Biochemist: The site on this Cytophagales lipid/polyisoprenoid-binding YceI-like domain-containing protein is mostly strands, with acidic, basic and hydrophobic side chains close together. How does a nanobody satisfy all three?

The target sequence is MKLKYLFLFVVIALWGCDEGQKSEPIRTGIYFDLVELLDQQAELLAKEKPSFTKMLTVNGETETISIELDSASQWKAQLALFYQADINKLGLETAYVTEEFPLGENQKKIIDEAKGQKATVRLIEYNYLNEQLTNIRILSRENNTVYEFDKELNLNFSFDAGMNRISSFSIIGNQDMLLKSDLSYSLKAVIGN

The starting nanobody is EVQLVESGGGLVQPGGSLRLSCAASGFATSGGTDIGWVRRAPGKGEELVARYSGFRRTTYYADSVKGRFTISADISKNTAYLQMNSLRVEDTAVYYCARGLSTDPDDIEFSIWGQGTLVTVSS

Backbone model:
Amino acid sequence: MKLKYLFLFVVIALWGCDEGQKSEPIRTGIYFDLVELLDQQAELLAKEKPSFTKMLTVNGETETISIELDSASQWKAQLALFYQADINKLGLETAYVTEEFPLGENQKKIIDEAKGQKATVRLIEYNYLNEQLTNIRILSRENNTVYEFDKELNLNFSFDAGMNRISSFSIIGNQDMLLKSDLSYSLKAVIGN
Amino acid sequence: EVQLVESGGGLVQPGGSLRLSCAASGFATSGGTDIGWVRRAPGKGEELVARYSGFRRTTYYADSVKGRFTISADISKNTAYLQMNSLRVEDTAVYYCARGLSTDPDDIEFSIWGQGTLVTVSS
């Protein structure tokens, strides 16, 4: 593992953990409860202790690391950017329109999309097959006069033994800062075999 | 309520130009779903003319209009535009603004349609 990519792994994880959104005492419960899903998955992963491999690509160069995680807290830290996408917050009660699209062949898509321009989470997409959640896709954008941070997050599930399990996730990010070089990165994580 | 309202159609001579507008409400054009322009000519089916992904800031054009038509968006007005230059008689159609599912830029499935605006290209 190259040291510069180790710093990038740390930087990405720290940015994903800098918002205390899940510690708020009041959650609205209007939209899909992503935080409850993530909590359940973190507890499941802490119990099962599956293999966990991350692959970071920056400017076409890829580095892979395998990590052993022991606790739900460690798993939650790895999922921090997904926790940040929670839209069940005060002030967001009417910020999103929810639409459902039956797609045939026992497929369904549900979309939460921002009504206005200011909300950081632009879209959350929930994809189902045979009534089982298979993927959550999240688009976010945070910008001001100094920077723009765009992220596309994917959380993938496999259905096994009557329950959904996180099988992989990915983060594709673009960071554009005033007077600095742009950064584009892709993080892919595989959980279990 | 999710709505799209088109404007800017009319009568124009071949070689002329028009700019169509699509005002969106109930969702942001800078979101994850795409905005498309679909046209229906007399006696023909629907053709996706242009598509804009507000999140990716990318565009698609049908081969029939490449180099002549430009799709764009003004995020502050939540409005998409279709600039149509070098118009031809075969561009005569009702033009619809439509909200797409944002999963595949080549997929032309649309969830919400505007009322349509007529463009007539005739000498």

Structural biologist: Every structure and every effect of an edit here is inferred from computation, not measured. Numbering runs sequentially along each chain, without an antibody scheme.

At the start, T33 in CDR1 hydrogen-bonds to target E113, and binder A28 pairs its backbone with target A114. In CDR2, F55 lies against target R122, L139, S140 and R141, while binder R56 and R57 form salt bridges with target E152 and E148, respectively. In CDR3, R99 pairs with target E99 and E113, and binder L101 rests on target F101.

Biochemist: What is the expected binding outcome of G31S in CDR1, with G100F and F110Y in CDR3?

Structural biologist: Probably improved binding, so this variant becomes the working design. Glycine only grazes target E113 and R122, whereas serine hydrogen-bonds to R122. Neither CDR3 position has a steady contact before or after. Binder T33 gains packing against target L123, and binder L101 against target K109, though binder G32 and I75 lose backbone hydrogen bonds. The serine plausibly helps, but no edit is isolated.

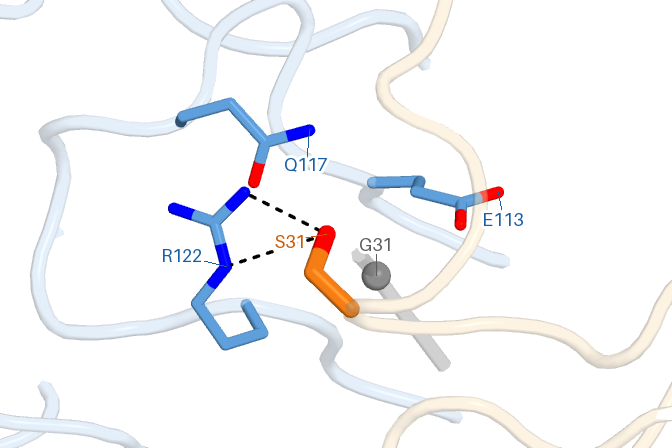
G31S is shown near target E113, Q117 and R122, with the old residue gray, the new one orange and the target's residues blue. These views use one predicted model apiece and draw its polar contacts as dashes; the text counts only contacts that most of the models share.

Biochemist: Any binding benefit from F55L in CDR2?

Structural biologist: None, it's a large predicted liability. The phenylalanine covers target L139, S140 and R141, and its backbone hydrogen-bonds to R141. With leucine, the nanobody cannot be placed reliably. Hydrophobicity alone seems insufficient, perhaps because a broad, flat ring fits this strand better.

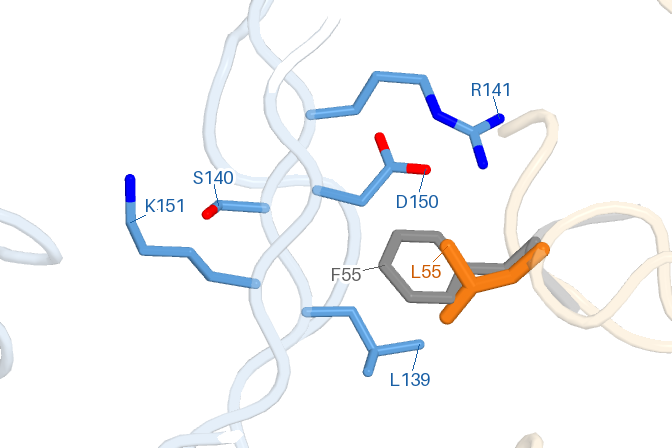
F55L is overlaid on the earlier pose beside target L139, S140 and R141.

Biochemist: What does L101Q in CDR3 do to the strength of the complex?

Structural biologist: It is predicted to weaken it. Leucine nestles against target F101, K109 and I111. The variant docks differently, with glutamine just brushing target R137 and E152. A polar amide probably suits the original, largely greasy patch poorly.

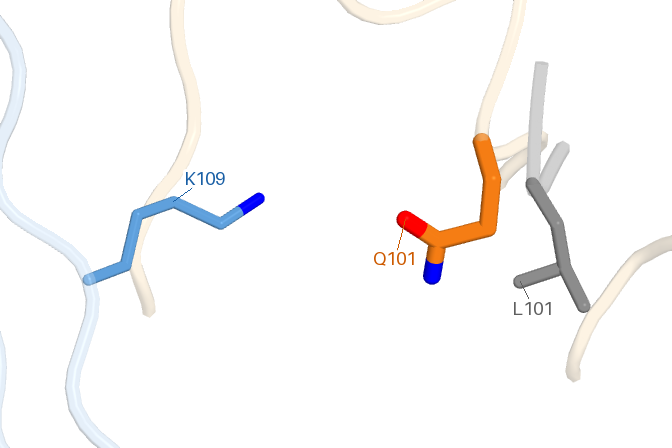
L101Q appears near target K109, with the old binder laid onto the new pose.

Biochemist: What does L101R do to binding?

Structural biologist: It sharply weakens predicted binding, and no dependable pose emerges. Arginine would bring positive charge beside target K109, where leucine offers only hydrocarbon. Together with glutamine, this suggests a preference for a nonpolar side chain.

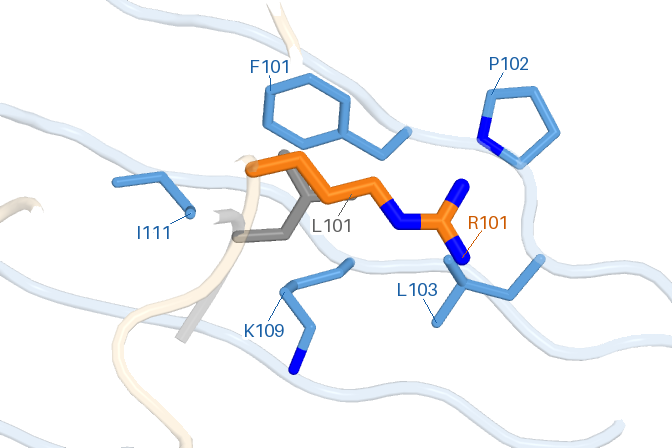
L101R is shown with target F101, L103, K109 and I111.

Biochemist: What outcome is expected from R57G in CDR2?

Structural biologist: Probably much diminished binding. The arginine forms a salt bridge with target E148 despite the like charge of target R141 nearby. Glycine leaves the docking uncertain. It removes the charge and may also loosen the loop.

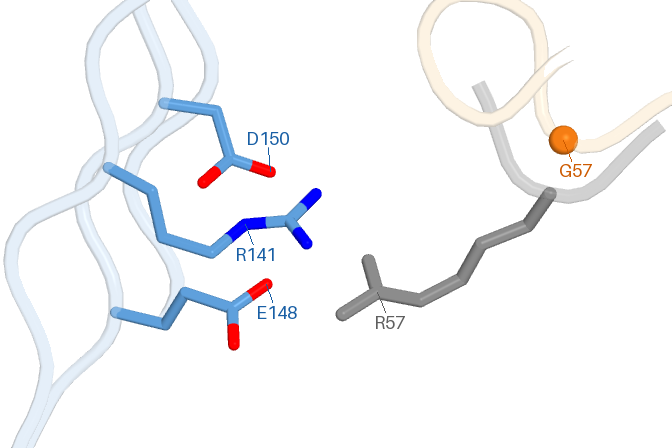
R57G is overlaid on the earlier pose near target R141, E148 and D150.

Biochemist: Any benefit from G32V and T33N in CDR1, combined with L101K?

Structural biologist: None, the set is a severe liability in the model, with no trustworthy pose. Valine adds bulk where glycine skims target E113, R122, L123 and L139. Asparagine replaces a threonine that bonds to target E113 and touches L123, and lysine would put a like charge near target K109. That fits the other edits at binder position 101, but any of the three could contribute.

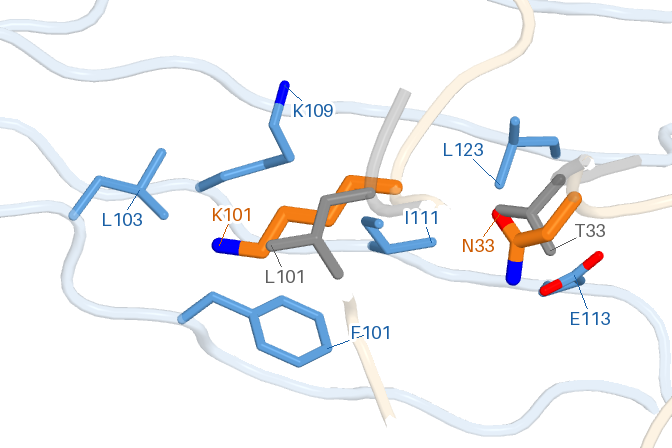
T33N and L101K are overlaid on the earlier pose with target F101, K109, E113 and L123.

Biochemist: What do S31D, T33H and F55D do to the strength of the complex?

Structural biologist: They are predicted to weaken it greatly, leaving no clear binding arrangement. The original residues supply hydrogen bonds to target R122 and E113 and the ring over target L139. Aspartates might seem suited to the target's arginines, but any such attraction apparently fails to offset the combined changes.

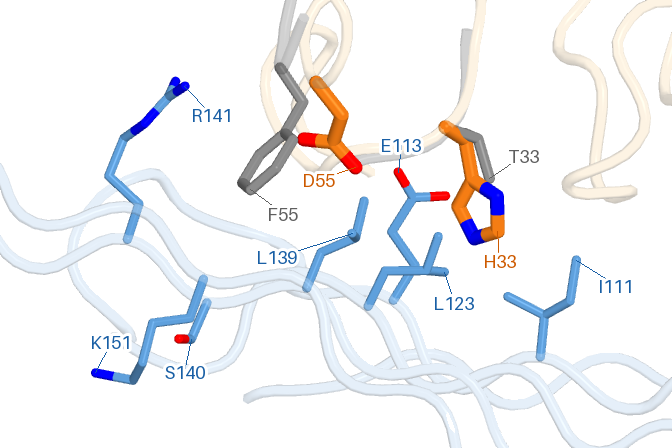
F55D and T33H are overlaid on the earlier pose near target E113, L123, L139 and R141.

Biochemist: What does S30G in CDR1 do to binding?

Structural biologist: It strengthens predicted binding and joins the working design. Serine hardly reaches target R141, whereas glycine hydrogen-bonds to it through the backbone. Glycine's conformational freedom may allow that approach. The gain comes even though binder F55 loses packing against target S140 and R141.

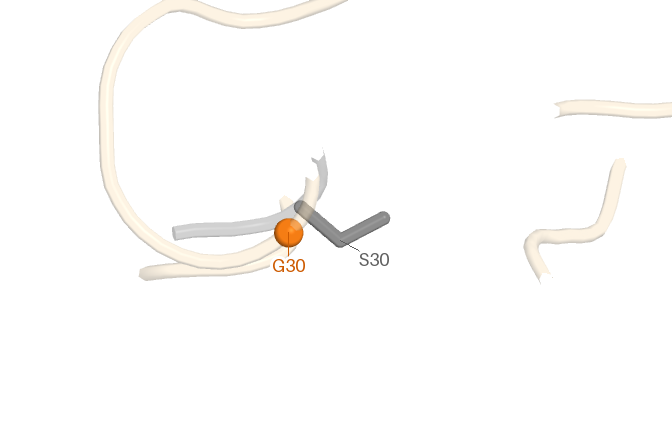
S30G is shown with no target residue close enough to be drawn.

Biochemist: What is the expected outcome of T29Q, F55S and R99Y, one in each CDR?

Structural biologist: Probably far poorer binding, with no convincing pose. In the working design, the T29 backbone bonds to target Q117, binder F55 contacts target L139 and D150, and binder R99 pairs with target E99 and E113. Losing both the ring and the charge looks costly, though the three effects cannot be separated.

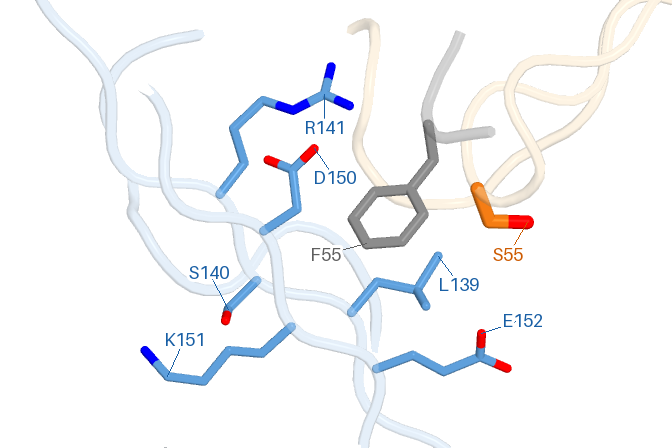
F55S is overlaid on the earlier pose beside target L139, R141 and D150.

Biochemist: Any binding benefit from S31P?

Structural biologist: None, it's a major predicted liability, and the binder's placement becomes uncertain. Serine hydrogen-bonds to target R122 and sits against both R122 and R141. Proline has no hydroxyl or backbone NH, and its ring may force an unsuitable bend on CDR1.

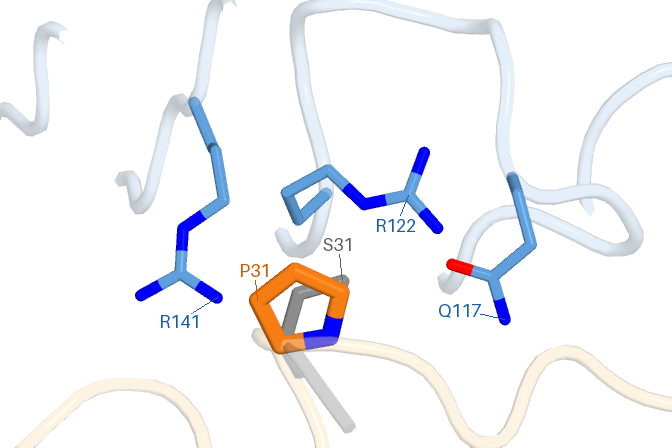
S31P is overlaid on the earlier pose near target Q117, R122 and R141.

Biochemist: How do S31L, T33L and R57N affect the strength of the complex?

Structural biologist: They weaken it greatly in the model. The old residues hydrogen-bond to target R122 and E113 and form salt bridges with target E148 and D150. The variant docks differently: binder L31 meets target L81, F149 and Y185, binder L33 meets target V58 and L183, and the asparagine has no steady partner. These greasy contacts apparently cannot replace the polar network.

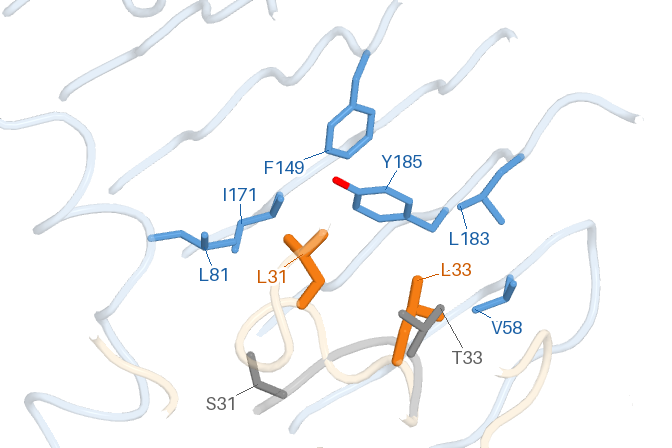
S31L and T33L appear with target V58, L81, F149, L183 and Y185, with the old binder laid onto the new pose.

Biochemist: What does T103R in CDR3 do to binding?

Structural biologist: It strengthens computed binding, and the working design keeps it. Threonine simply leans on target L139. Arginine forms a salt bridge with target E125, hydrogen-bonds to target N135 and N154, and lies against target R137. Its reach and multiple donors probably outweigh that like charge. Binder Y110 also gains contact with target L103, and binder F55 with target S140 and K151, while binder A28 loses its packing against target Q117.

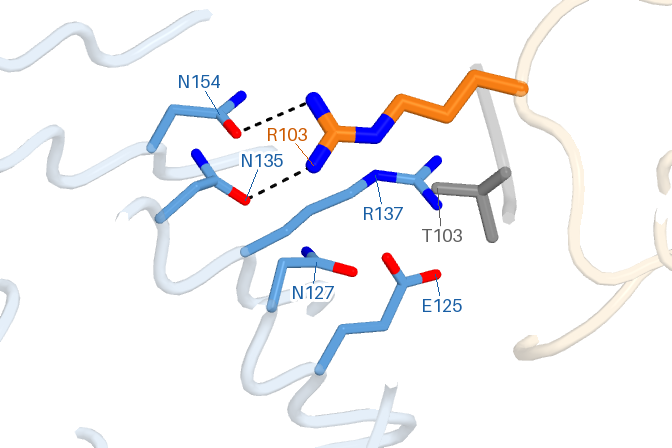
T103R appears with target E125, N135, R137 and N154, with the old binder laid onto the new pose.

Biochemist: What should we expect from G26R and G32D in CDR1, plus R56D in CDR2?

Structural biologist: Probably greatly diminished binding, with no reliable pose. Both glycines touch the target only lightly, binder G26 at target V97 and K115, so there may be little room for charged side chains. R56D would turn a salt bridge with target E152 into repulsion, even while removing a like charge near target R137. The blame cannot be assigned to one edit.

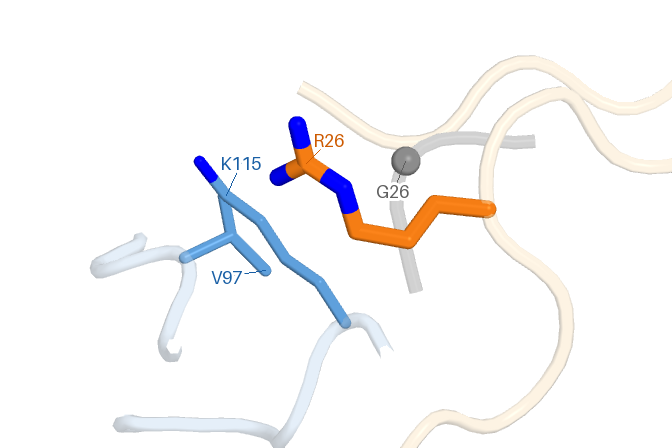
G26R is overlaid on the earlier pose beside target V97 and K115.

Biochemist: Any benefit from G26W alone?

Structural biologist: None, it's predicted to be a serious liability. Tryptophan finds no steady contact in place of glycine's light touch, and the pose shifts. Binder V2 leaves target V97, and binder A28 loses its backbone bond to target A114 and its packing against target G116. The bulk seems to displace this edge of the interface.

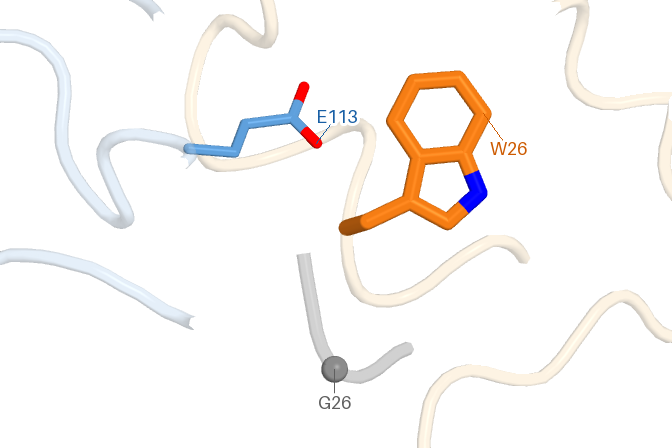
G26W appears with target E113, with the old binder laid onto the new pose.

Biochemist: What does T33S do to the strength of the complex?

Structural biologist: It is expected to weaken it. Serine keeps both hydrogen bonds to target E113 but loses threonine's packing against E113 and L123, suggesting that the methyl group matters. Binder G54 also loses a backbone bond to target R141, and binder L101 trades target K109 for I111.

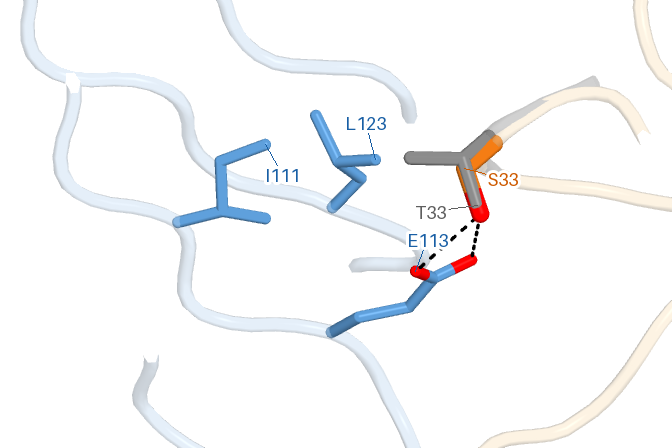
T33S is shown with target I111, E113 and L123.

Biochemist: What does F55Q do to binding?

Structural biologist: It weakens modelled binding severely. Here the phenylalanine spans target L139, S140, R141, D150 and K151, while glutamine yields no credible pose. As with leucine, the likely cost is losing the broad aromatic surface.

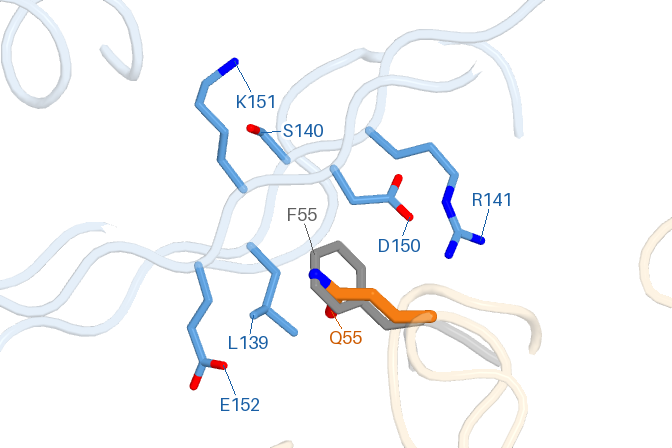
F55Q is overlaid on the earlier pose near target L139, S140, R141, D150 and K151.

Biochemist: Which design comes out best overall?

Structural biologist: The one carrying S30G, G31S, G100F, T103R and F110Y. Its predicted binding is far better than the start's, and its interface is modelled with confidence.

Its sequence is EVQLVESGGGLVQPGGSLRLSCAASGFATGSGTDIGWVRRAPGKGEELVARYSGFRRTTYYADSVKGRFTISADISKNTAYLQMNSLRVEDTAVYYCARFLSRDPDDIEYSIWGQGTLVTVSS

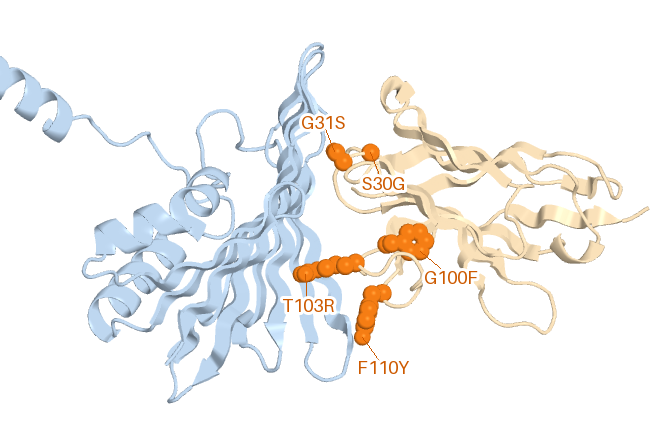
The whole final complex shows the target in pale blue and the binder in pale orange, with side chains that differ from the start as orange spheres.

Biochemist: So what does this target want from a binder?

Structural biologist: The predictions favor a compact CDR1, with glycine at 26 and 30, serine at 31 for target R122, and threonine at 33 to bond with target E113 and pack against L123. They favor phenylalanine at binder 55 over target L139, and leucine at binder 101 against target F101. Arginines at binder 57 and 103 suit target E148 and E125. Those at 56 and 99 also form salt bridges, though neither is edited alone, and the separate value of binder F100 and Y110 is likewise unresolved.

They disfavor bulk at binder 26, proline at 31, trimming the methyl at 33, losing the ring at 55 or the arginine at 57, and polar or positive side chains at 101.